A binder at this site on the bacterial His-Xaa-Ser system protein HxsD faces two kinds of chemistry side by side. An exposed strand offers backbone groups for hydrogen bonding, while the helix next to it mixes aromatic and aliphatic surface with polar and charged side chains. All structures and outcomes here were computed, and none was checked by experiment.

Target sequence: MLERVISFDPAAYSLETIQRAAYRYIDKFSIGFNVKEASIDCILQFDKEVDDLDGVIQDFRKEVLDQHLRARIAKETESIRHLILAHAFSRTGLV

Starting minibinder, 63 residues: SNIKTMFIDREGVTAVWIFDFDKGIVTIIAEKDGKVLERTVPLSDIDLADAIKNEFLFELLNQ

Here is the predicted structure of the unmutated complex.
């Protein structure tokens, strides 16, 4: 078993974003998250049979960025959805 | 083996996913202060697995 540690700045990427990227790569590695105040450390564990381990890590980093961009778009549309639901709920409670 | 795991330790909650590619299932286990929640879902339903994790975190963090 081969192990690699990579780290992300929690000010730049949320744990949820990194986890969503990890789902896409769970067939390639097992992963543990160690959440610290200034760092999210990802402990990646590879089978010895994984080819191009460094390439998989680079692809994972790219997926983290992609998931971050997806989360930003979803957050913007979710704010609109919450406004619509809050309006509907407020009408239920209006006198 | 055809087992992979994901592990998160956050705010006193430990959450583990056990991905069994031979059986095509994922088991989500979360624990805080001795209270254990566990659910198994099809591996093909990753959105459900994520929803279960969020449900477990909510329940354990609001006790």
């Amino acid at each position: 078993m081969l192990e690699r540690v990579i780290s992300f700045d929690p000010a730049a990427y949320s744990l949820e974003t990194i986890q969503r990227a990890a789902y896409r790569y769970i067939d390639k590695f097992s992963i543990g998250f160690n959440v610290k105040e200034a760092s999210i450390d990802c402990i990646l564990q590879f089978d010895k049979e994984v080819d191009d381990l460094d390439g998989v890590i680079q692809d994972f980093r790219k997926e983290v960025l992609d998931q971050h961009l997806r989360a930003r778009i979803a957050k913007e549309t979710e704010s609109i959805r919450h406004l619509i639901l809050a309006h509907a709920f407020s009408r239920t409670g209006l006198v | 083996s055809n087992i992979k795991t994901m592990f998160i330790d956050r705010e006193g909650v430990t959450a583990v996913w056990i991905f069994d590619f031979d059986k095509g299932i994922v088991t989500i286990i979360a624990e805080k202060d001795g209270k254990v929640l566990e659910r198994t879902v099809p591996l093909s339903d990753i959105d459900l697995a994520d929803a279960i994790k969020n449900e477990f975190l909510f329940e354990l963090l609001n006790q």

In the starting model, the binder's first strand paired with target I31 and F33 and laid M6 between that strand and the target helix. Binder W17, F19 and F21 lay along the helix, together covering target Q19, Y23, I26 and D27. This sequence was the first working design, and each variant was built on the working design of the moment.

F19->V with F21->Y versus the working design, in predicted binding: advantage to the working design. Binder F19, on the second strand, had rested against target Y23 and I26, and loop residue F21 against I26 and D27. The variant could not be placed reliably. Valine's shorter reach and tyrosine's added hydroxyl were both plausible costs, but the pair did not separate them.

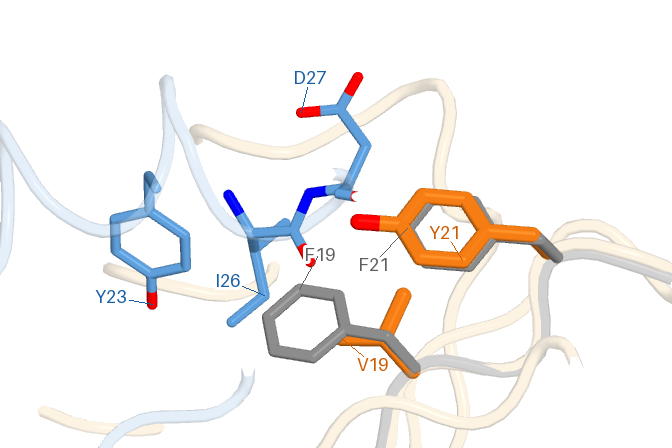
F21->Y and F19->V overlaid on the earlier pose, with old side chains gray, new ones orange, and target Y23, I26 and D27 blue. Only one of the repeated predictions is pictured each time, with dashes for its possible hydrogen bonds; a bond that most other predictions lack is treated as absent in the text.

Computed ranking placed K4->W with W17->M below the working design. On the first strand, binder K4 had lain against target I26, F29 and S30 and formed a salt bridge with target D47. Binder W17 had contacted target Q19 and hydrogen-bonded to Y23. The mutations removed both the positive charge and the indole donor, and no dependable pose emerged to show what replaced them.

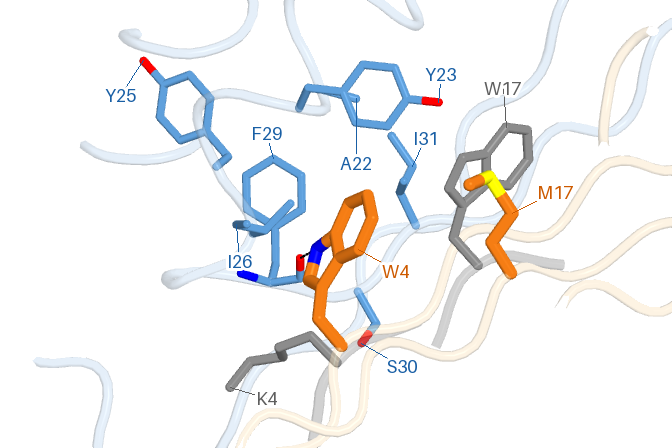
K4->W and W17->M near target Y23, I26, F29 and S30.

Within the binder, F19->E with A49->M decreased predicted affinity. The ring of F19 had covered target Y23 and I26, whereas A49, in the binder's first helix, only grazed Y23. A carboxylate would probably be costly to bury on that largely nonpolar patch, although the variant's placement was uncertain and the bulkier methionine may have contributed.

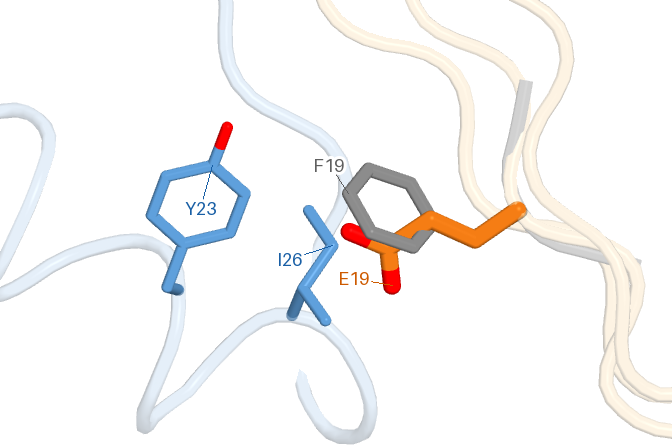
F19->E overlaid on the earlier pose, beside target Y23 and I26.

When K4->E with F7->N was set against the working design, the predicted advantage went to the working design. Glutamate reversed the charge that had paired with target D47, so repulsion was a reasonable suspect. Asparagine removed the binder ring that had covered target G32, and it is also a poor strand former. The model gave no trustworthy arrangement in which to check either idea.

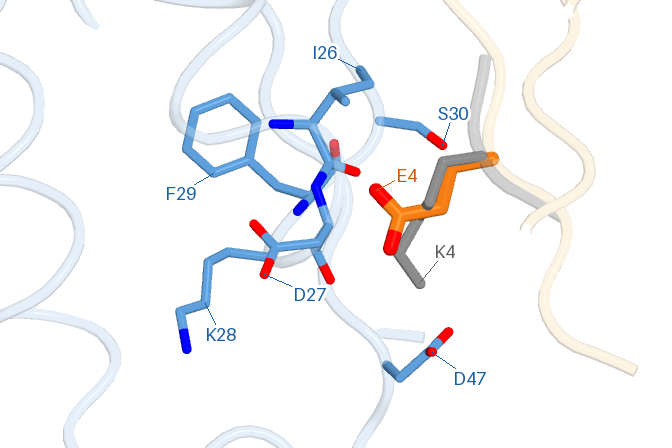
K4->E overlaid on the earlier pose, near target I26, F29, S30 and D47.

Modelling D9->M with F19->L against the target put the variant below the working design. Binder D9, on the first strand, had only brushed target F33 and V35, so it had little contact to lose. Leucine kept position 19 hydrophobic but lacked the flat face that had met target Y23 and I26. That may have mattered, though the new contacts were unresolved.

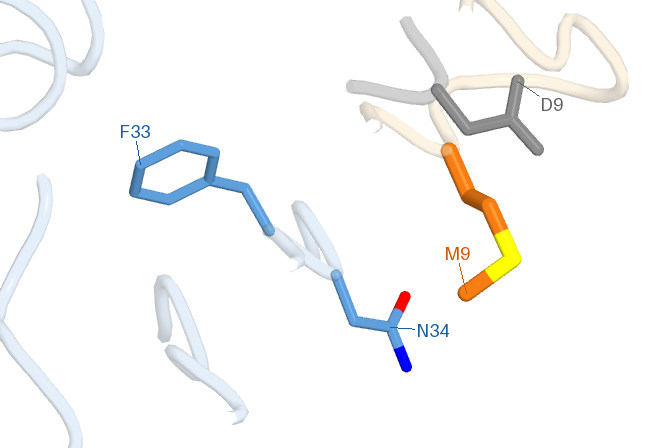
D9->M beside target F33 and N34.

The F7->T mutation left predicted affinity about unchanged. Threonine gave up the contact with target G32 but kept the backbone hydrogen bonds to I31 and F33. This binder position seemed to work mainly through its main chain, which a beta-branched residue supports well. The working design kept F7.

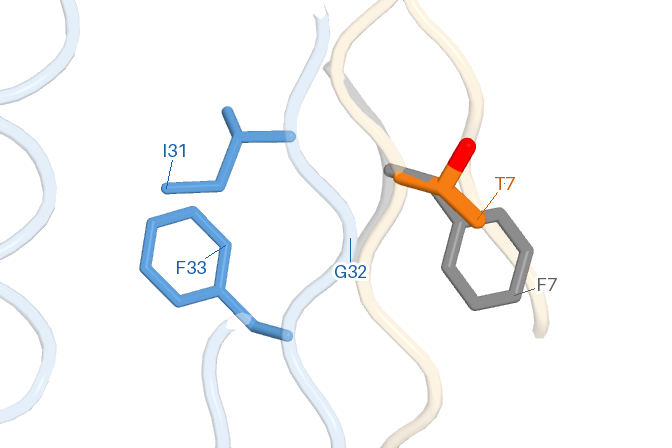
F7->T beside target I31, G32 and F33.

D9->S versus the working design, in predicted binding: roughly a tie. The binder's aspartate had made marginal contact with target F33 and V35, and serine made marginal contact with F33 alone. Removing the negative charge apparently achieved little by itself, and the mutation was not kept.

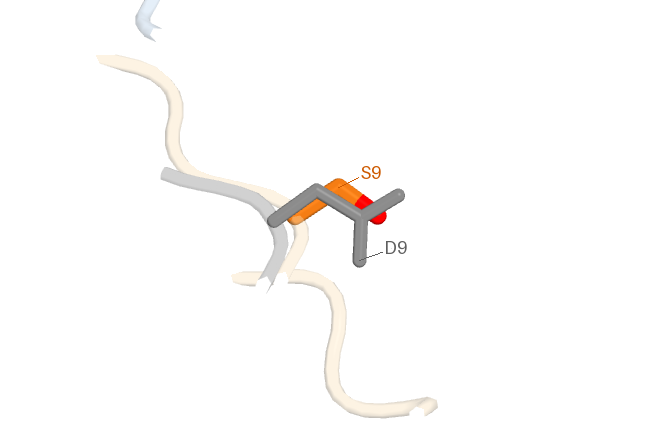
D9->S, with no target residue near enough to be drawn.

The calculation placed D50->L above the working design. In the binder's first helix, D50 had formed a salt bridge with target R20, whereas leucine nestled against both Q19 and R20, whose methylene groups offer nonpolar surface. Binder D47 took over the salt bridge, while binder L43 gained a backbone hydrogen bond to target Y23 and A49 settled against the same ring. The helix thus appeared to add packing without leaving the arginine unpaired. D50->L was carried forward.

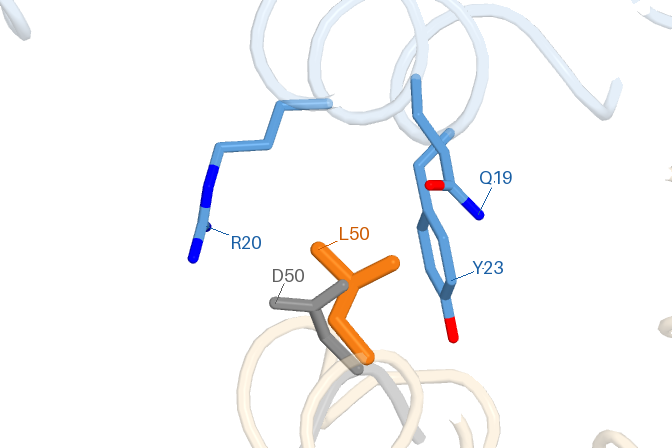
D50->L beside target Q19, R20 and Y23.

Within the binder, F7->T with D9->R increased predicted affinity. T7 again kept the backbone bonds to target I31 and F33 while releasing G32. Position 9 went from a glancing contact to backbone hydrogen bonds with target F33 and V35, lengthening the strand pairing without any new salt bridge. The earlier tie for F7->T pointed toward arginine as the useful change, but that test preceded D50->L. Both mutations entered the working design.

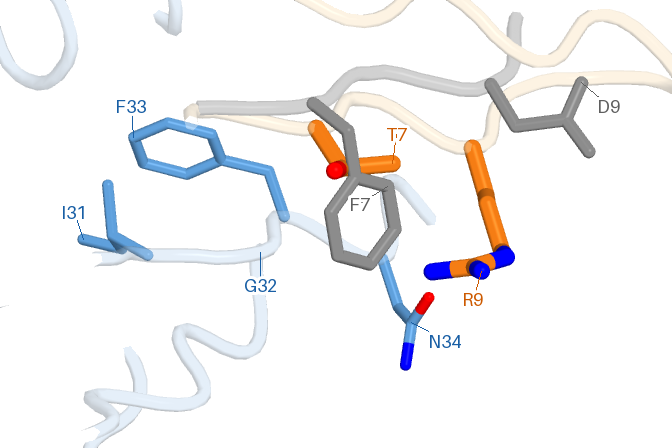
F7->T and D9->R along target I31, G32, F33 and N34.

M6->Y versus the working design, in predicted binding: a large advantage to the working design. Binder M6 had reached from the first strand in among target Q19, A22, I26, I31 and F33. With tyrosine there, no credible complex was found. A flexible methionine can follow the space between helix and strand, which was probably too confined for a rigid ring with a polar tip.

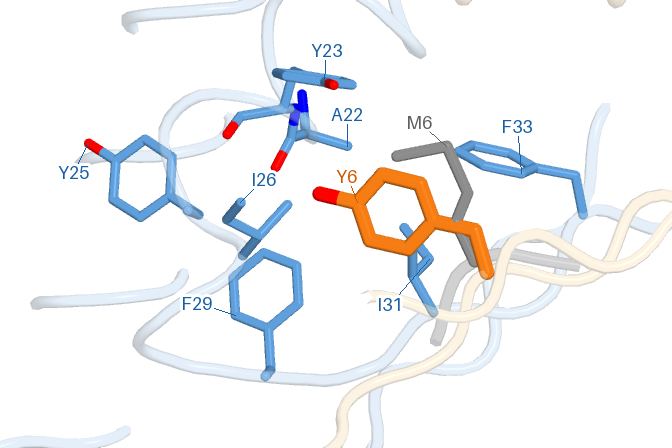
M6->Y among target A22, Y23, I26, I31 and F33.

Computed ranking put W17->L with I46->M above the working design. By this stage binder W17 only skimmed target Q19, and leucine likewise only skimmed Y23. In the binder helix, M46 met target R20 and Y23 just as isoleucine had. Binder L50 gained contact with target Y23, while binder M6, I8 and R10 lost target I26, L15 and V35, respectively. A better fit around Y23 was possible, but the contacts did not clearly explain the gain. Both mutations were kept.

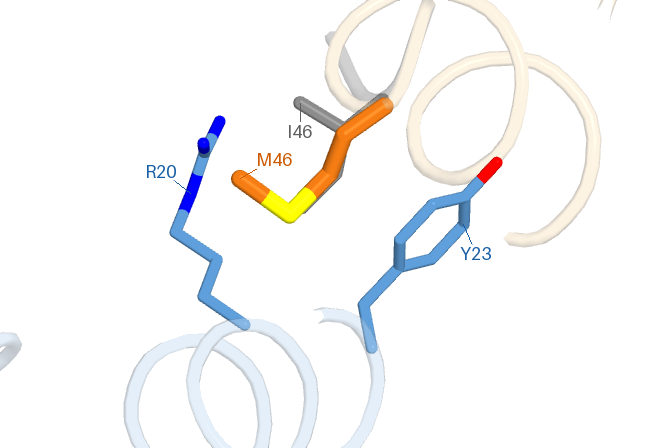
I46->M beside target R20 and Y23.

Together, K4->I and L43->Y sharply decreased predicted affinity. Binder K4, by now without its salt bridge, had lain along target I26, F29 and S30, and isoleucine exchanged the F29 contact for D27. In the binder loop, Y43 preserved the backbone hydrogen bond to target Y23. Such modest shifts did not account for so large a drop, and neither mutation could be singled out.

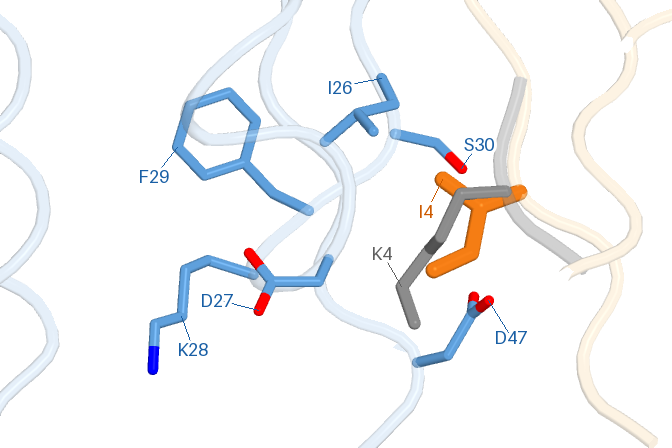
K4->I near target I26, D27, F29 and S30.

With T5->H and D47->W set against the working design, predicted binding strongly favored the working design. On the first strand, histidine retained the backbone bonds to target S30 and I31 and added hydrogen bonds to S30 and Q45. Tryptophan, however, gave up binder D47's salt bridge to target R20 and found no lasting contact, and binder M6 lost target Q19. Losing the charge pair was a likely cost, though it was not tested alone.

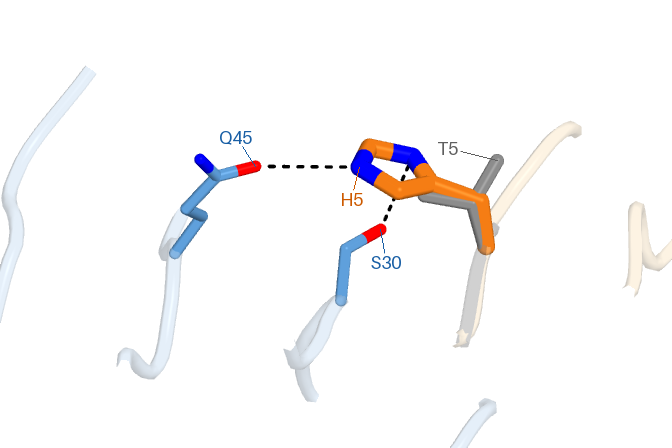
T5->H beside target S30 and Q45.

Modelling placed I8->W with F19->I below the working design. Binder I8 had touched target F33, and tryptophan added contact with L15 and a hydrogen bond to Q19. Meanwhile, binder I19 held target I26 but no longer reached Y23, and binder M6 lost target Q19, A22 and Y23. The new contacts seemed to come at the expense of those on the target helix, through the larger residue at 8, the smaller one at 19, or both.

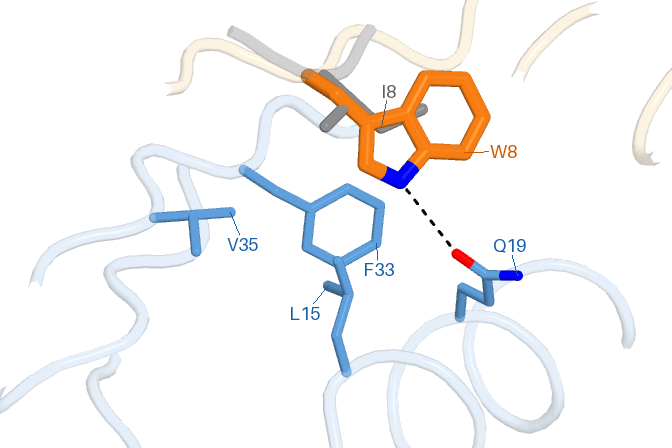
I8->W among target L15, Q19, F33 and V35.

Within the binder, F19->H decreased expected affinity. Histidine still met target Y23 and I26 and even hydrogen-bonded to Y23. Despite some gains elsewhere, binder L43 lost its backbone bond to that tyrosine, A49 lost contact with it, and M46 left target R20. This single mutation suggested that a nonpolar ring at 19 better supported the surrounding arrangement than a polar one did.

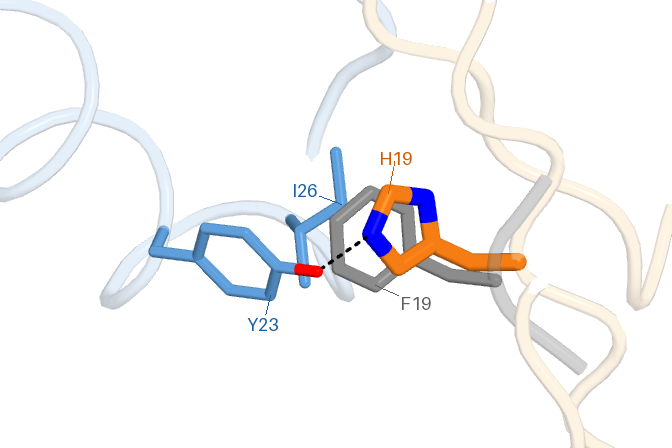
F19->H beside target Y23 and I26.

R9->I with M46->F versus the working design, in predicted binding: advantage to the working design. Binder R9 now paired only with the backbone of target F33, and isoleucine restored the bond to V35. Binder F46 added target Q19 to its contacts with R20 and Y23. Yet binder M6, A49 and L50 all lost Y23, so the rigid ring may have crowded its neighbors away from the tyrosine. A cost at position 9 could not be excluded.

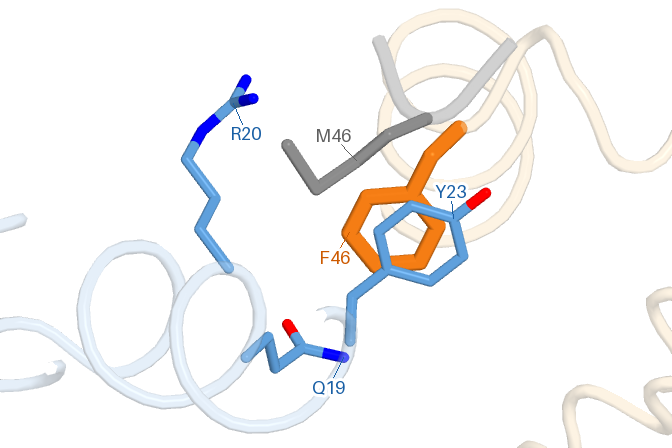
M46->F beside target Q19, R20 and Y23.

The calculation ranked T5->I below the working design. The backbone bonds to target S30 and I31 survived, while binder M6 traded target Q19 for I26 and binder R10 gained target V35. Threonine's small polar side chain may have suited the spot beside S30 better, but the contacts offered no clear cause.

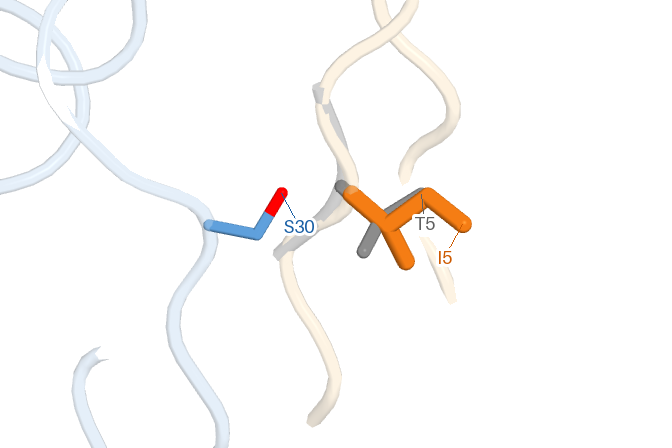
T5->I beside target S30.

Introducing T7->V with F21->Y greatly decreased predicted affinity. Valine, close to threonine in shape, maintained the backbone bonds to target I31 and F33. Binder Y21 stayed against target D27 and hydrogen-bonded to its backbone but left I26, and binder M6 lost target Q19. The hydroxyl may have drawn the ring off its hydrophobic partner, although the two mutations were not tested separately.

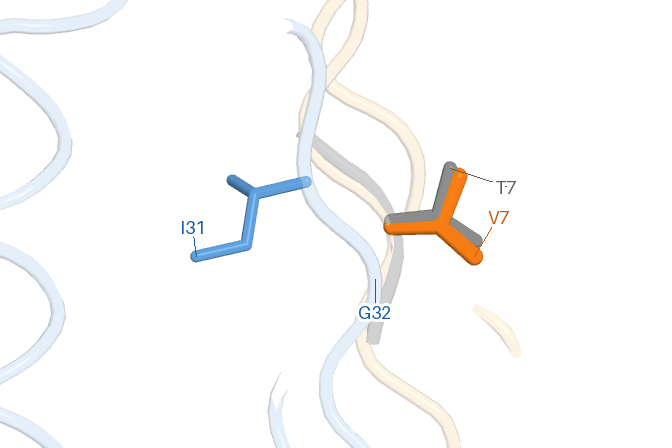
T7->V beside target I31 and G32.

The best design of the series carried F7->T, D9->R, W17->L, I46->M and D50->L. Its predicted binding ranked far above that of the start, and its interface was modelled with confidence.

Final sequence: SNIKTMTIRREGVTAVLIFDFDKGIVTIIAEKDGKVLERTVPLSDMDLALAIKNEFLFELLNQ

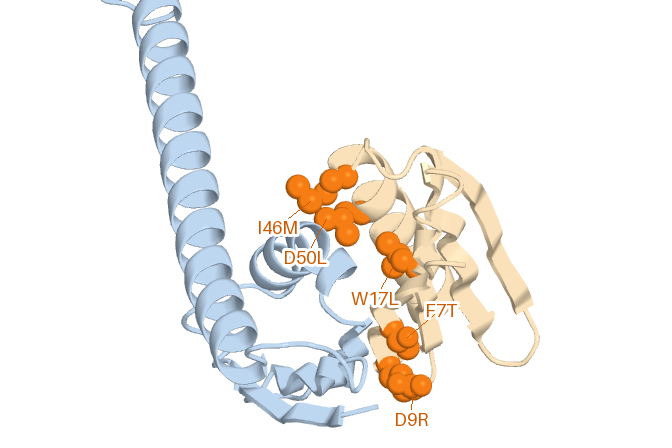
The final complex, with the target pale blue, the binder pale orange, and side chains that differ from the start as orange spheres.

For this target, the predictions favored a binder strand whose positions 5, 7 and 9 hydrogen-bonded through the backbone along target S30 to F33. Threonine was preferred at 5, either threonine or phenylalanine served at 7, and arginine at 9 belonged to an improved pair. The same strand supplied a flexible methionine at 6 between the target's helix and strand, an isoleucine at 8 against F33, and a long lysine at 4 across I26, F29 and S30.

On the target helix, the predictions favored nonpolar cover for Y23 and I26. Binder phenylalanines at 19 and 21 provided part of it, and every variant that replaced either ranked lower. Binder M46, A49 and L50 gathered around target Y23, the backbone of binder L43 hydrogen-bonded to it, and binder D47 and K53 supplied polar partners for target R20 and Q19. The models argued directly against tyrosine at binder position 6, histidine at 19 and isoleucine at 5. On the weaker evidence of paired mutations, they also discouraged replacing K4, shrinking position 19, placing bulky rings at 8 or 46, and removing the acid at 47. Extra hydrogen bonds did not rescue variants that lost packing on target Y23 or I26, or the salt bridge to R20.